# Side-chain changes in a minibinder against a Chloroflexota oxidoreductase

The target is a TIGR03667 family PPOX class F420-dependent oxidoreductase from a Chloroflexota bacterium, or possibly one domain of it. The starting design is a 72-residue minibinder that faces it with two helices and their connecting loop.

Target sequence: MSSGSSPYSYPIVATLNRKLLDTTTARGKHVAARLKREIVIWLATTNPDGRPLVVPVWFLFEGDTFLIYSVPGQKVRNLERSNLVSLHLNSTPDGGDVVRVEGTAQVMKRQPPAYKVPGYVKKYASQIKGNGWTPESFSADYRIPIRIRATKFHGGD

Starting design: MLEDLSREELRELLEEAREEYEEAEEKLAEMFKEFEKSGIPSEEDYPLFVEYSDTAWIAWELIQALKEALER

Backbone model:
Amino acid sequence: MSSGSSPYSYPIVATLNRKLLDTTTARGKHVAARLKREIVIWLATTNPDGRPLVVPVWFLFEGDTFLIYSVPGQKVRNLERSNLVSLHLNSTPDGGDVVRVEGTAQVMKRQPPAYKVPGYVKKYASQIKGNGWTPESFSADYRIPIRIRATKFHGGD
Amino acid sequence: MLEDLSREELRELLEEAREEYEEAEEKLAEMFKEFEKSGIPSEEDYPLFVEYSDTAWIAWELIQALKEALER
Repeated sequence: MSSGSSPYSYPIVATLNRKLLDTTTARGKHVAARLKREIVIWLATTNPDGRPLVVPVWFLFEGDTFLIYSVPGQKVRNLERSNLVSLHLNSTPDGGDVVRVEGTAQVMKRQPPAYKVPGYVKKYASQIKGNGWTPESFSADYRIPIRIRATKFHGGD
Repeated sequence: MLEDLSREELRELLEEAREEYEEAEEKLAEMFKEFEKSGIPSEEDYPLFVEYSDTAWIAWELIQALKEALER
């Protein structure tokens, strides 16, 4: 396993792959910290008739992407038609500390199941056990890997 | 800045993006086969896999944008 020494690295992708969340600022650090610790984010997709569908999901934030494991269902079918999504953390009780994300989604054909992703298992160990799952049984049920790449972070309320 | 590129420049960029996409996809396939055989991926290998996954994704989106620009 080697990297970085070839003159044919990924220059076009490297030019375009700018980190969207600026963690050198206080706001960016705050948002990154919330994404690391928060259990739930709300995922908005679009039903065939244009009606929004908004559901809570577990997620792992990795390099400006959100890794989600899903059961089969409407949100997955919605993504086959349109990959445009929105994500929203919980606010404070009065509607403050808003973290809202625009992104595009992909159902991944090559993603290890959740139990093989150490960051995911570490984040959700208590919830998996508390619901009577093993990591393996959770992964067998929540078997559809979705990544969402953030295209814009909104905040400030 | 795709709108600032000539059709020849768009075609060249498209070919480069396809090459980056194909290389990243090949690496993903190789690494994924290893992850299927072994237990939990190493803490060194999984971040590289995520890096290749991001690369393939961005290259794919660029390919679609370039194809759309060339059809204009």

The target site spans an N-terminal patch around Tyr10, Ile12 and Val13, strands bearing Glu62, Gln106, Arg147 and Arg149, and the stretch from Met108 to Pro118. All structures and binding effects here are computed, not measured in a laboratory. Each candidate is compared with the parent sequence, the best design up to that point.

## F32M

On this prediction, F32M would make binding no different. In the binder's first helix, methionine lies against target Arg110, Gln111 and Pro112 just as phenylalanine does, suggesting that a large nonpolar side chain can serve without a ring. The change is not kept.

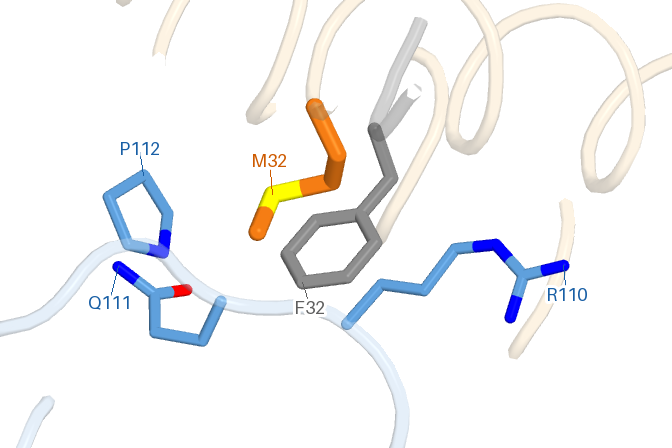
F32M beside target Arg110, Gln111 and Pro112, with the old side chain gray, the new one orange and target residues blue. In every panel, a dashed line is a polar contact in that particular model; the description keeps to bonds found in a majority of the models.

## E36F and L48Q

The E36F and L48Q variant reduces predicted binding and is dropped. Binder position 36 only grazes target Lys116 with either residue, and position 48, in the second helix, has no lasting target contact. The contacts do not explain the decline.

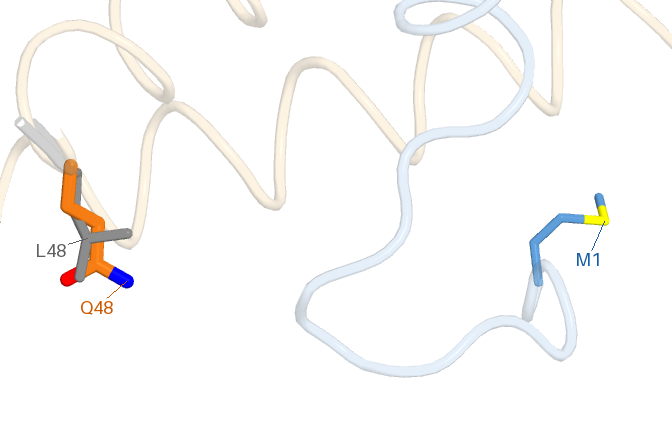
L48Q with target Met1.

## L28Q and A59F

L28Q and A59F are predicted to render the binder about as potent as the parent sequence, which stays. Binder position 28 remains at the fringe of target Arg110, while Phe59 loses alanine's faint contact with target Val13. Elsewhere, a new salt bridge from binder Glu61 to target Arg149 may offset lost contacts with target Ile12.

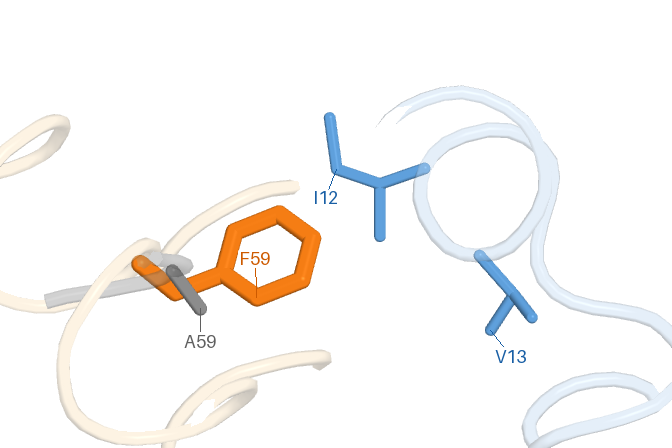
A59F with target Ile12 and Val13.

## L2F

The L2F variant's predicted binding is on par with that of the parent sequence. Neither residue at this N-terminal binder position engages the target, and leucine stays.

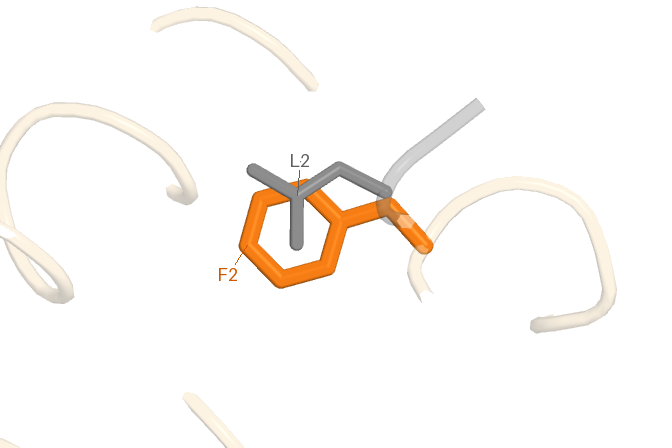
L2F, with no target residue near enough to draw.

## S53Q

S53Q leaves the design a stronger binder in the prediction. Ser53, in the binder's second helix, scarcely reaches target Met108 and Arg147. The longer glutamine rests against Met108 and hydrogen-bonds to the target's Arg110 backbone, Gln111 and Arg147. Its amide can both donate and accept hydrogen bonds, which probably suits this polar spot. The candidate becomes the parent sequence.

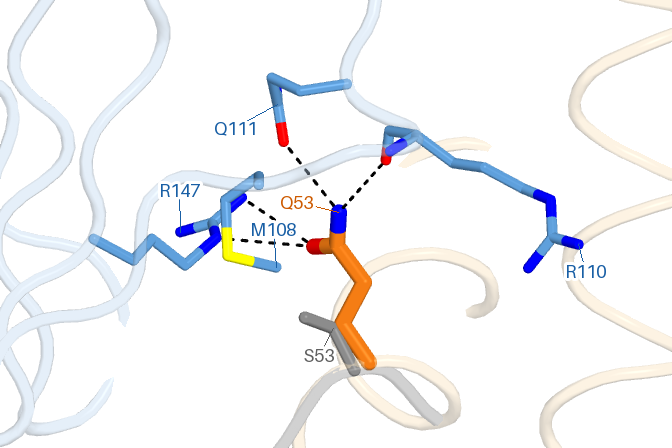
S53Q with target Met108, Arg110, Gln111 and Arg147.

## G39S

On this prediction, G39S would have little effect on binding. Either residue in the binder's connecting loop only brushes target Lys116, although binder Ile40 loses contact with target Pro118 in the variant. Glycine stays.

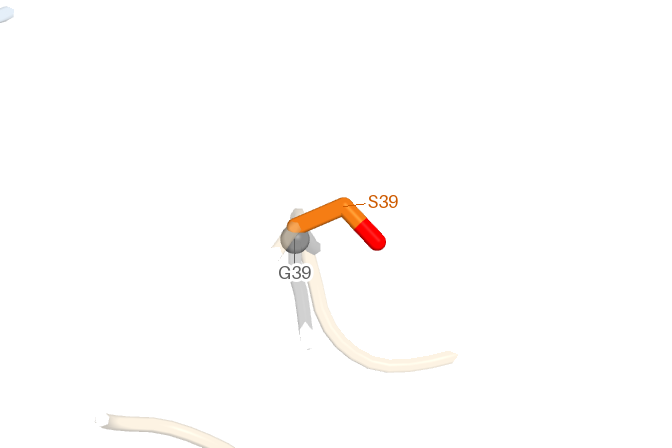
G39S, with no target residue near enough to draw.

## F49M

The F49M variant lowers predicted binding and is set aside. Phe49, in the binder's second helix, lies against target Arg110, whereas methionine contacts target Pro112 instead. The backbone hydrogen bonds joining binder Phe35 and Ser38 to target Lys116 also disappear. Methionine may seat this region less well, though no single lost contact is clearly responsible.

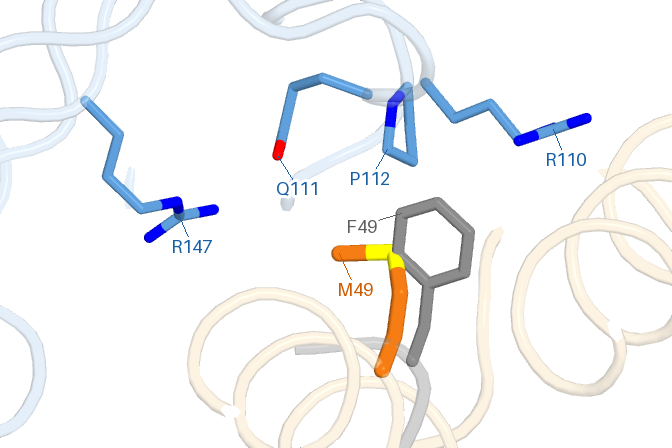
F49M with target Arg110, Gln111, Pro112 and Arg147.

## E20Q and W57M

E20Q and W57M are expected to render the binder about equally potent. Binder Gln20 keeps glutamate's contact with target Val13, adds a hydrogen bond to its backbone and reaches target Tyr10. Binder Trp57 spreads across target Ala105, Gln106 and Arg147 to Arg149, while methionine covers Gln106, Met108 and Arg147. The large ring appears replaceable, but the pair is not adopted.

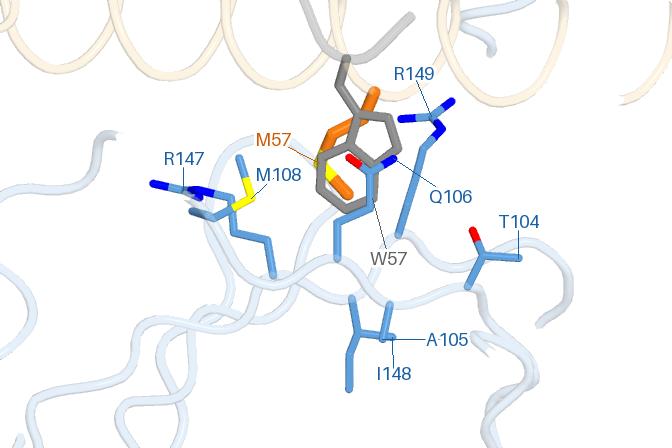
W57M with target Thr104 to Gln106, Met108 and Arg147 to Arg149.

## F32N

The F32N variant's computed binding is weaker than that of the parent sequence. Asparagine retains contact with target Arg110 but gives up Gln111 and Pro112. Since methionine covers the whole patch and is tolerated, asparagine is probably too short and polar. Binder Phe32 stays.

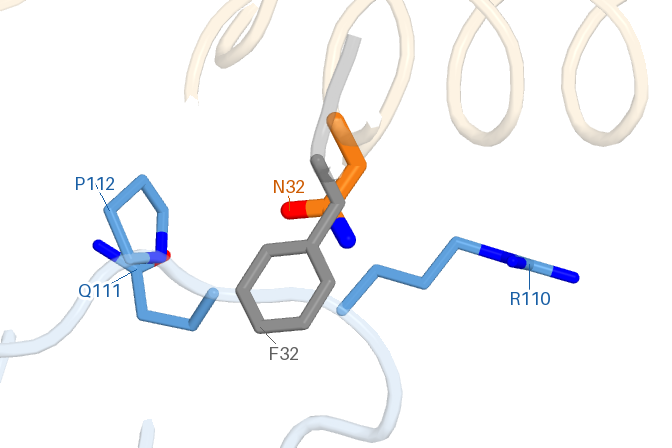
F32N with target Arg110, Gln111 and Pro112.

## E20D and F35H

E20D and F35H leave the design a much weaker binder in the prediction. The shorter binder Asp20 abandons target Val13 for Tyr8, to which it hydrogen-bonds. At the end of the binder's first helix, His35 loses phenylalanine's packing against target Pro112 and its backbone hydrogen bond with target Lys116. Both ends of the interface seem to loosen, so either change could be responsible, and neither is kept.

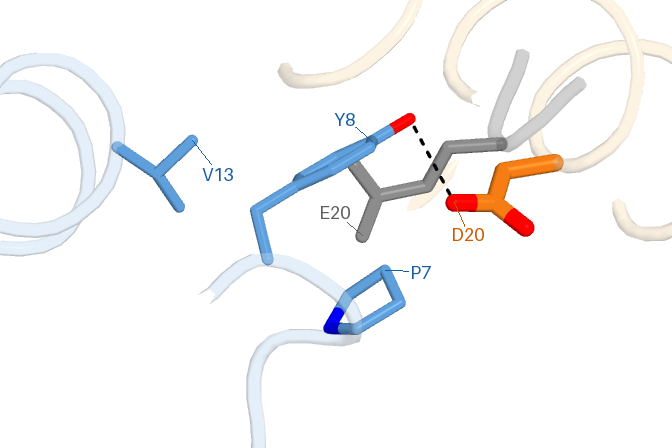
E20D with target Pro7, Tyr8 and Val13.

## T55I and W57M

On this prediction, T55I and W57M would make binding stronger. Binder Thr55 has no steady target contact in the parent sequence, whereas the larger, nonpolar isoleucine settles against target Tyr10 and Val13. Binder Met57 again replaces tryptophan's footprint with target Gln106, Met108 and Arg147, now with a backbone hydrogen bond to Gln106. The neutral result for W57M with E20Q hints that isoleucine's hydrophobic fit matters, but neither change is tested alone. Both are carried forward.

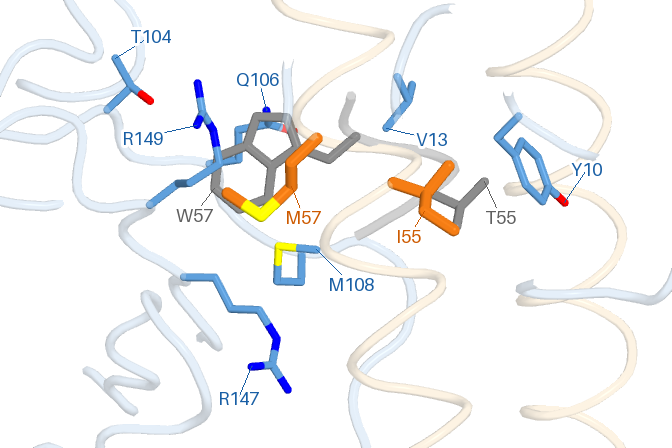
T55I and W57M with target Tyr10, Val13, Gln106, Met108 and Arg147, among others.

## F32M with Gln53, Ile55 and Met57 in place

The F32M variant does essentially nothing to predicted binding in this background either. Methionine again preserves the packing against target Arg110, Gln111 and Pro112, although binder Glu25 loses its salt bridge to target Lys109. The parent sequence stands.

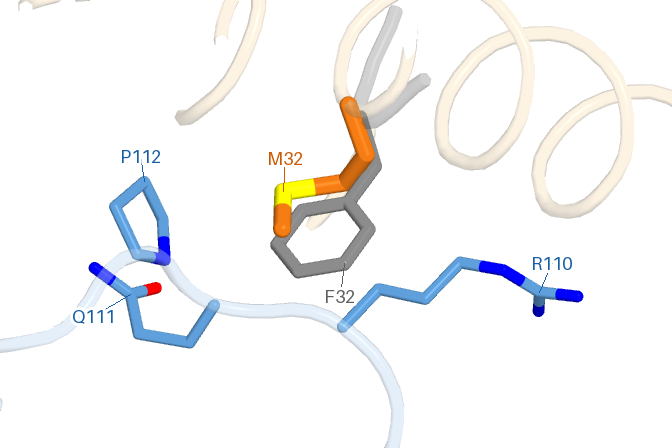
F32M with target Arg110, Gln111 and Pro112.

## L2F with Gln53, Ile55 and Met57 in place

L2F is predicted to render the binder no more or less potent. Binder position 2 still has no steady target contact, and the change is not adopted.

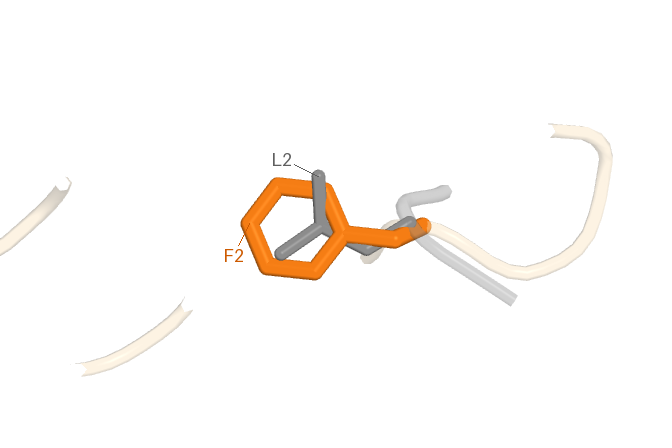
L2F, with no target residue close enough to show.

## L28R and F49L

The L28R and F49L variant's predicted binding is far weaker than that of the parent sequence, and it is discarded. Binder Leu28 only skims target Arg110, whereas arginine hydrogen-bonds to the backbone of target Lys109 and Arg110. Binder Leu49 keeps phenylalanine's contact with target Pro112 but not Arg110.

Other links break: binder Glu25 to target Lys109, binder Tyr46 to target Arg147, and binder Gln53 to the target Arg110 backbone. A bulky positive side chain beside this basic loop may disturb more than its new bonds repay, though this pair cannot isolate that effect.

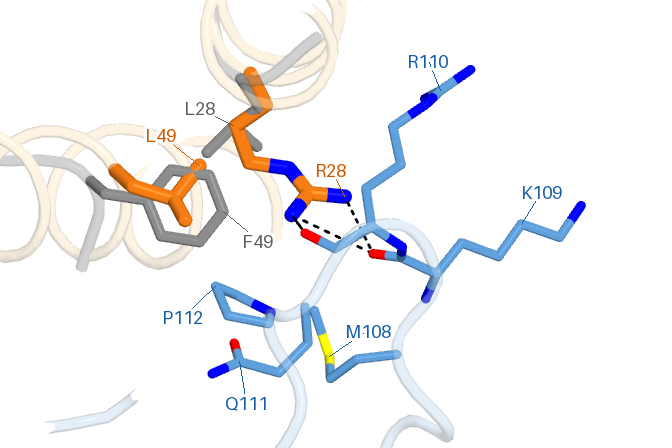
L28R and F49L with target Met108 to Pro112.

## G39S with Gln53, Ile55 and Met57 in place

G39S leaves the design an equally good binder in the prediction. Serine loses glycine's backbone hydrogen bond with target Lys116, while binder Phe35 and Ser38 regain theirs. The loop seems to trade one arrangement for a comparable one, and glycine stays.

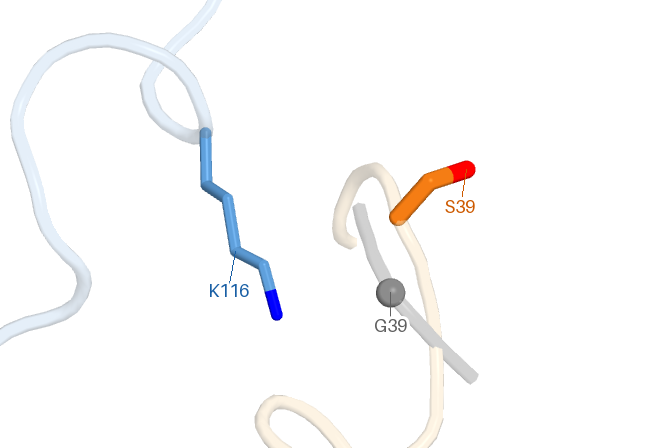
G39S with target Lys116.

## F32M and F49L

On this prediction, F32M and F49L would leave binding about the same. Binder Met32 keeps phenylalanine's contacts with target Arg110 to Pro112. Binder Leu49 again holds Pro112 and releases Arg110, which binder Leu28 now packs against. Position 49 can therefore do without a ring here, pointing to L28R, alone or in combination, as the likelier cause of the earlier large loss. Neither change is kept.

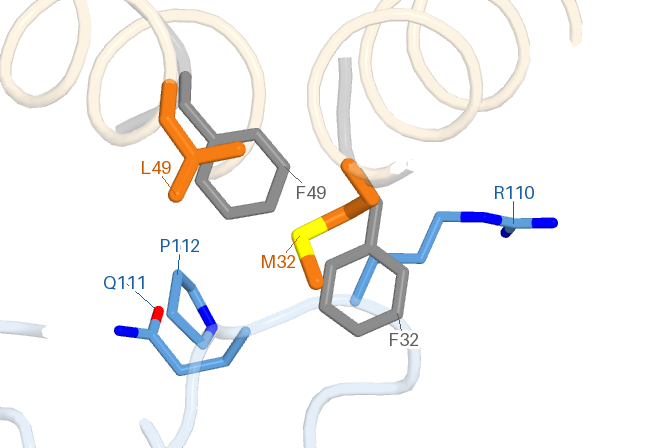
F32M and F49L with target Arg110, Gln111 and Pro112.

## E20Q and Y46F

The E20Q and Y46F variant reduces predicted binding and is rejected. Binder Gln20 keeps target Tyr10 and Val13 but loses glutamate's contacts with Pro11 and Ile12. In the binder's second helix, Phe46 still touches target Val117 but lacks the hydroxyl through which tyrosine hydrogen-bonds to target Glu62, Gln111 and Arg147. Because E20Q is tolerated in an earlier pair, the missing hydroxyl is the likelier cause.

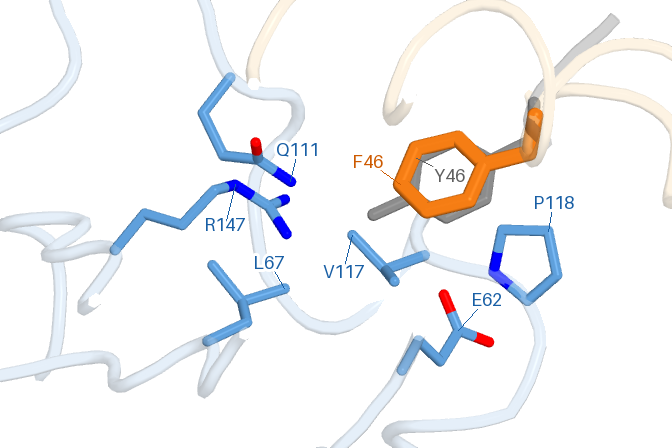
Y46F with target Glu62, Gln111, Val117 and Arg147, among others.

## D54V

D54V is predicted to render the binder more potent. Asp54, in the binder's second helix, only grazes target Asn17, Thr65 and Arg149, and valine does the same while also brushing target Gly63. These faint contacts do not explain the gain, although removing a poorly paired charge may lower the cost of excluding water. The candidate becomes the parent sequence.

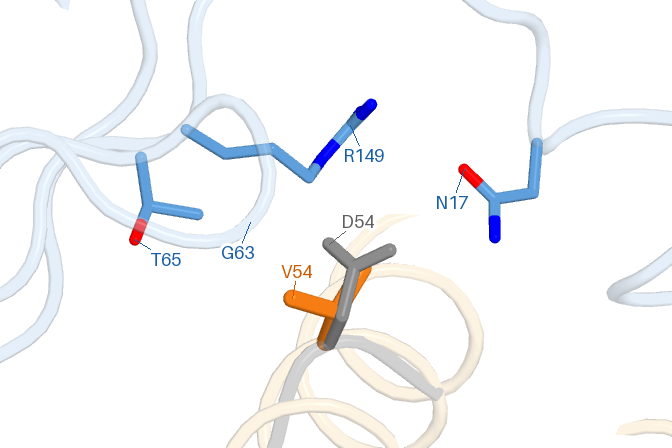
D54V with target Asn17, Gly63, Thr65 and Arg149.

## L48A

The L48A variant's computed binding matches that of the parent sequence. Neither residue at binder position 48 holds a steady target contact, so leucine's bulk appears dispensable, but the change is not adopted.

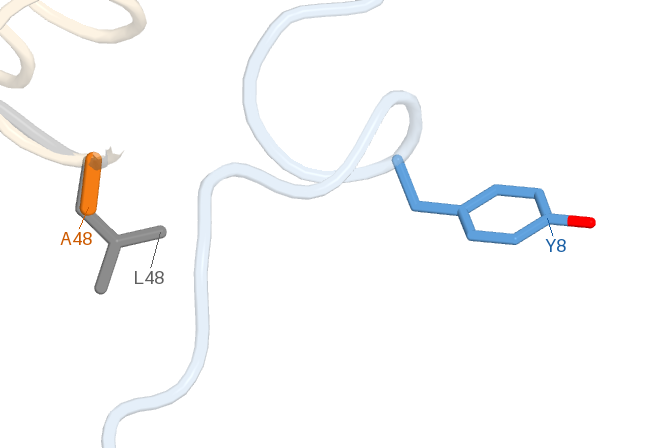
L48A with target Tyr8.

## The final design

The best design carries S53Q, D54V, T55I and W57M, all in the binder's second helix. Its predicted binding is far stronger than that of the starting design, and its interface is modelled with confidence.

Final sequence: MLEDLSREELRELLEEAREEYEEAEEKLAEMFKEFEKSGIPSEEDYPLFVEYQVIAMIAWELIQALKEALER

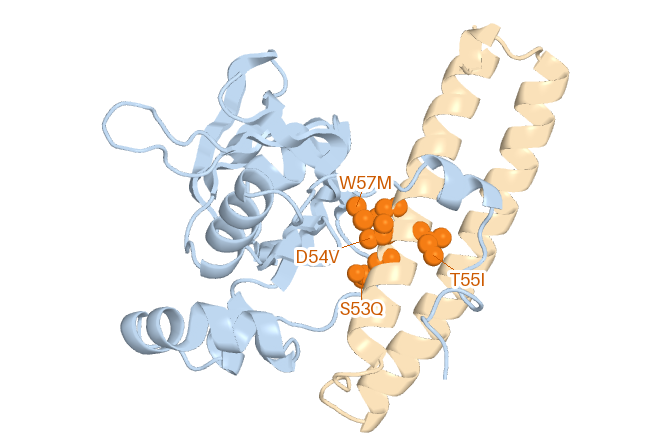
The final complex, with the target pale blue, the binder pale orange and the side chains that differ from the start as orange spheres.

## What the target wants from a binder

The predictions favor polar groups that reach into the region around target Gln111 and Arg147: glutamine at binder position 53 and, less directly shown, tyrosine at 46, whose hydroxyl also meets target Glu62. Beside these, they favor valine over aspartate at binder position 54, and the pairing of Ile55, against target Tyr10 and Val13, with Met57, against target Gln106, Met108 and Arg147.

Target Arg110 to Pro112 appears to need a large nonpolar side chain at binder position 32, either phenylalanine or methionine. Phenylalanine suits binder position 49, and leucine is tolerated there alongside Met32. The target's N-terminal patch is held by binder Glu20 and Ile58, with glutamine an apparently workable alternative at 20. The tested changes at binder positions 2 and 39 offer no predicted benefit.

The predictions disfavor F32N and F49M individually. They also disfavor E36F with L48Q, E20Q with Y46F and, most strongly, E20D with F35H and L28R with F49L, although no member of these pairs is tested alone.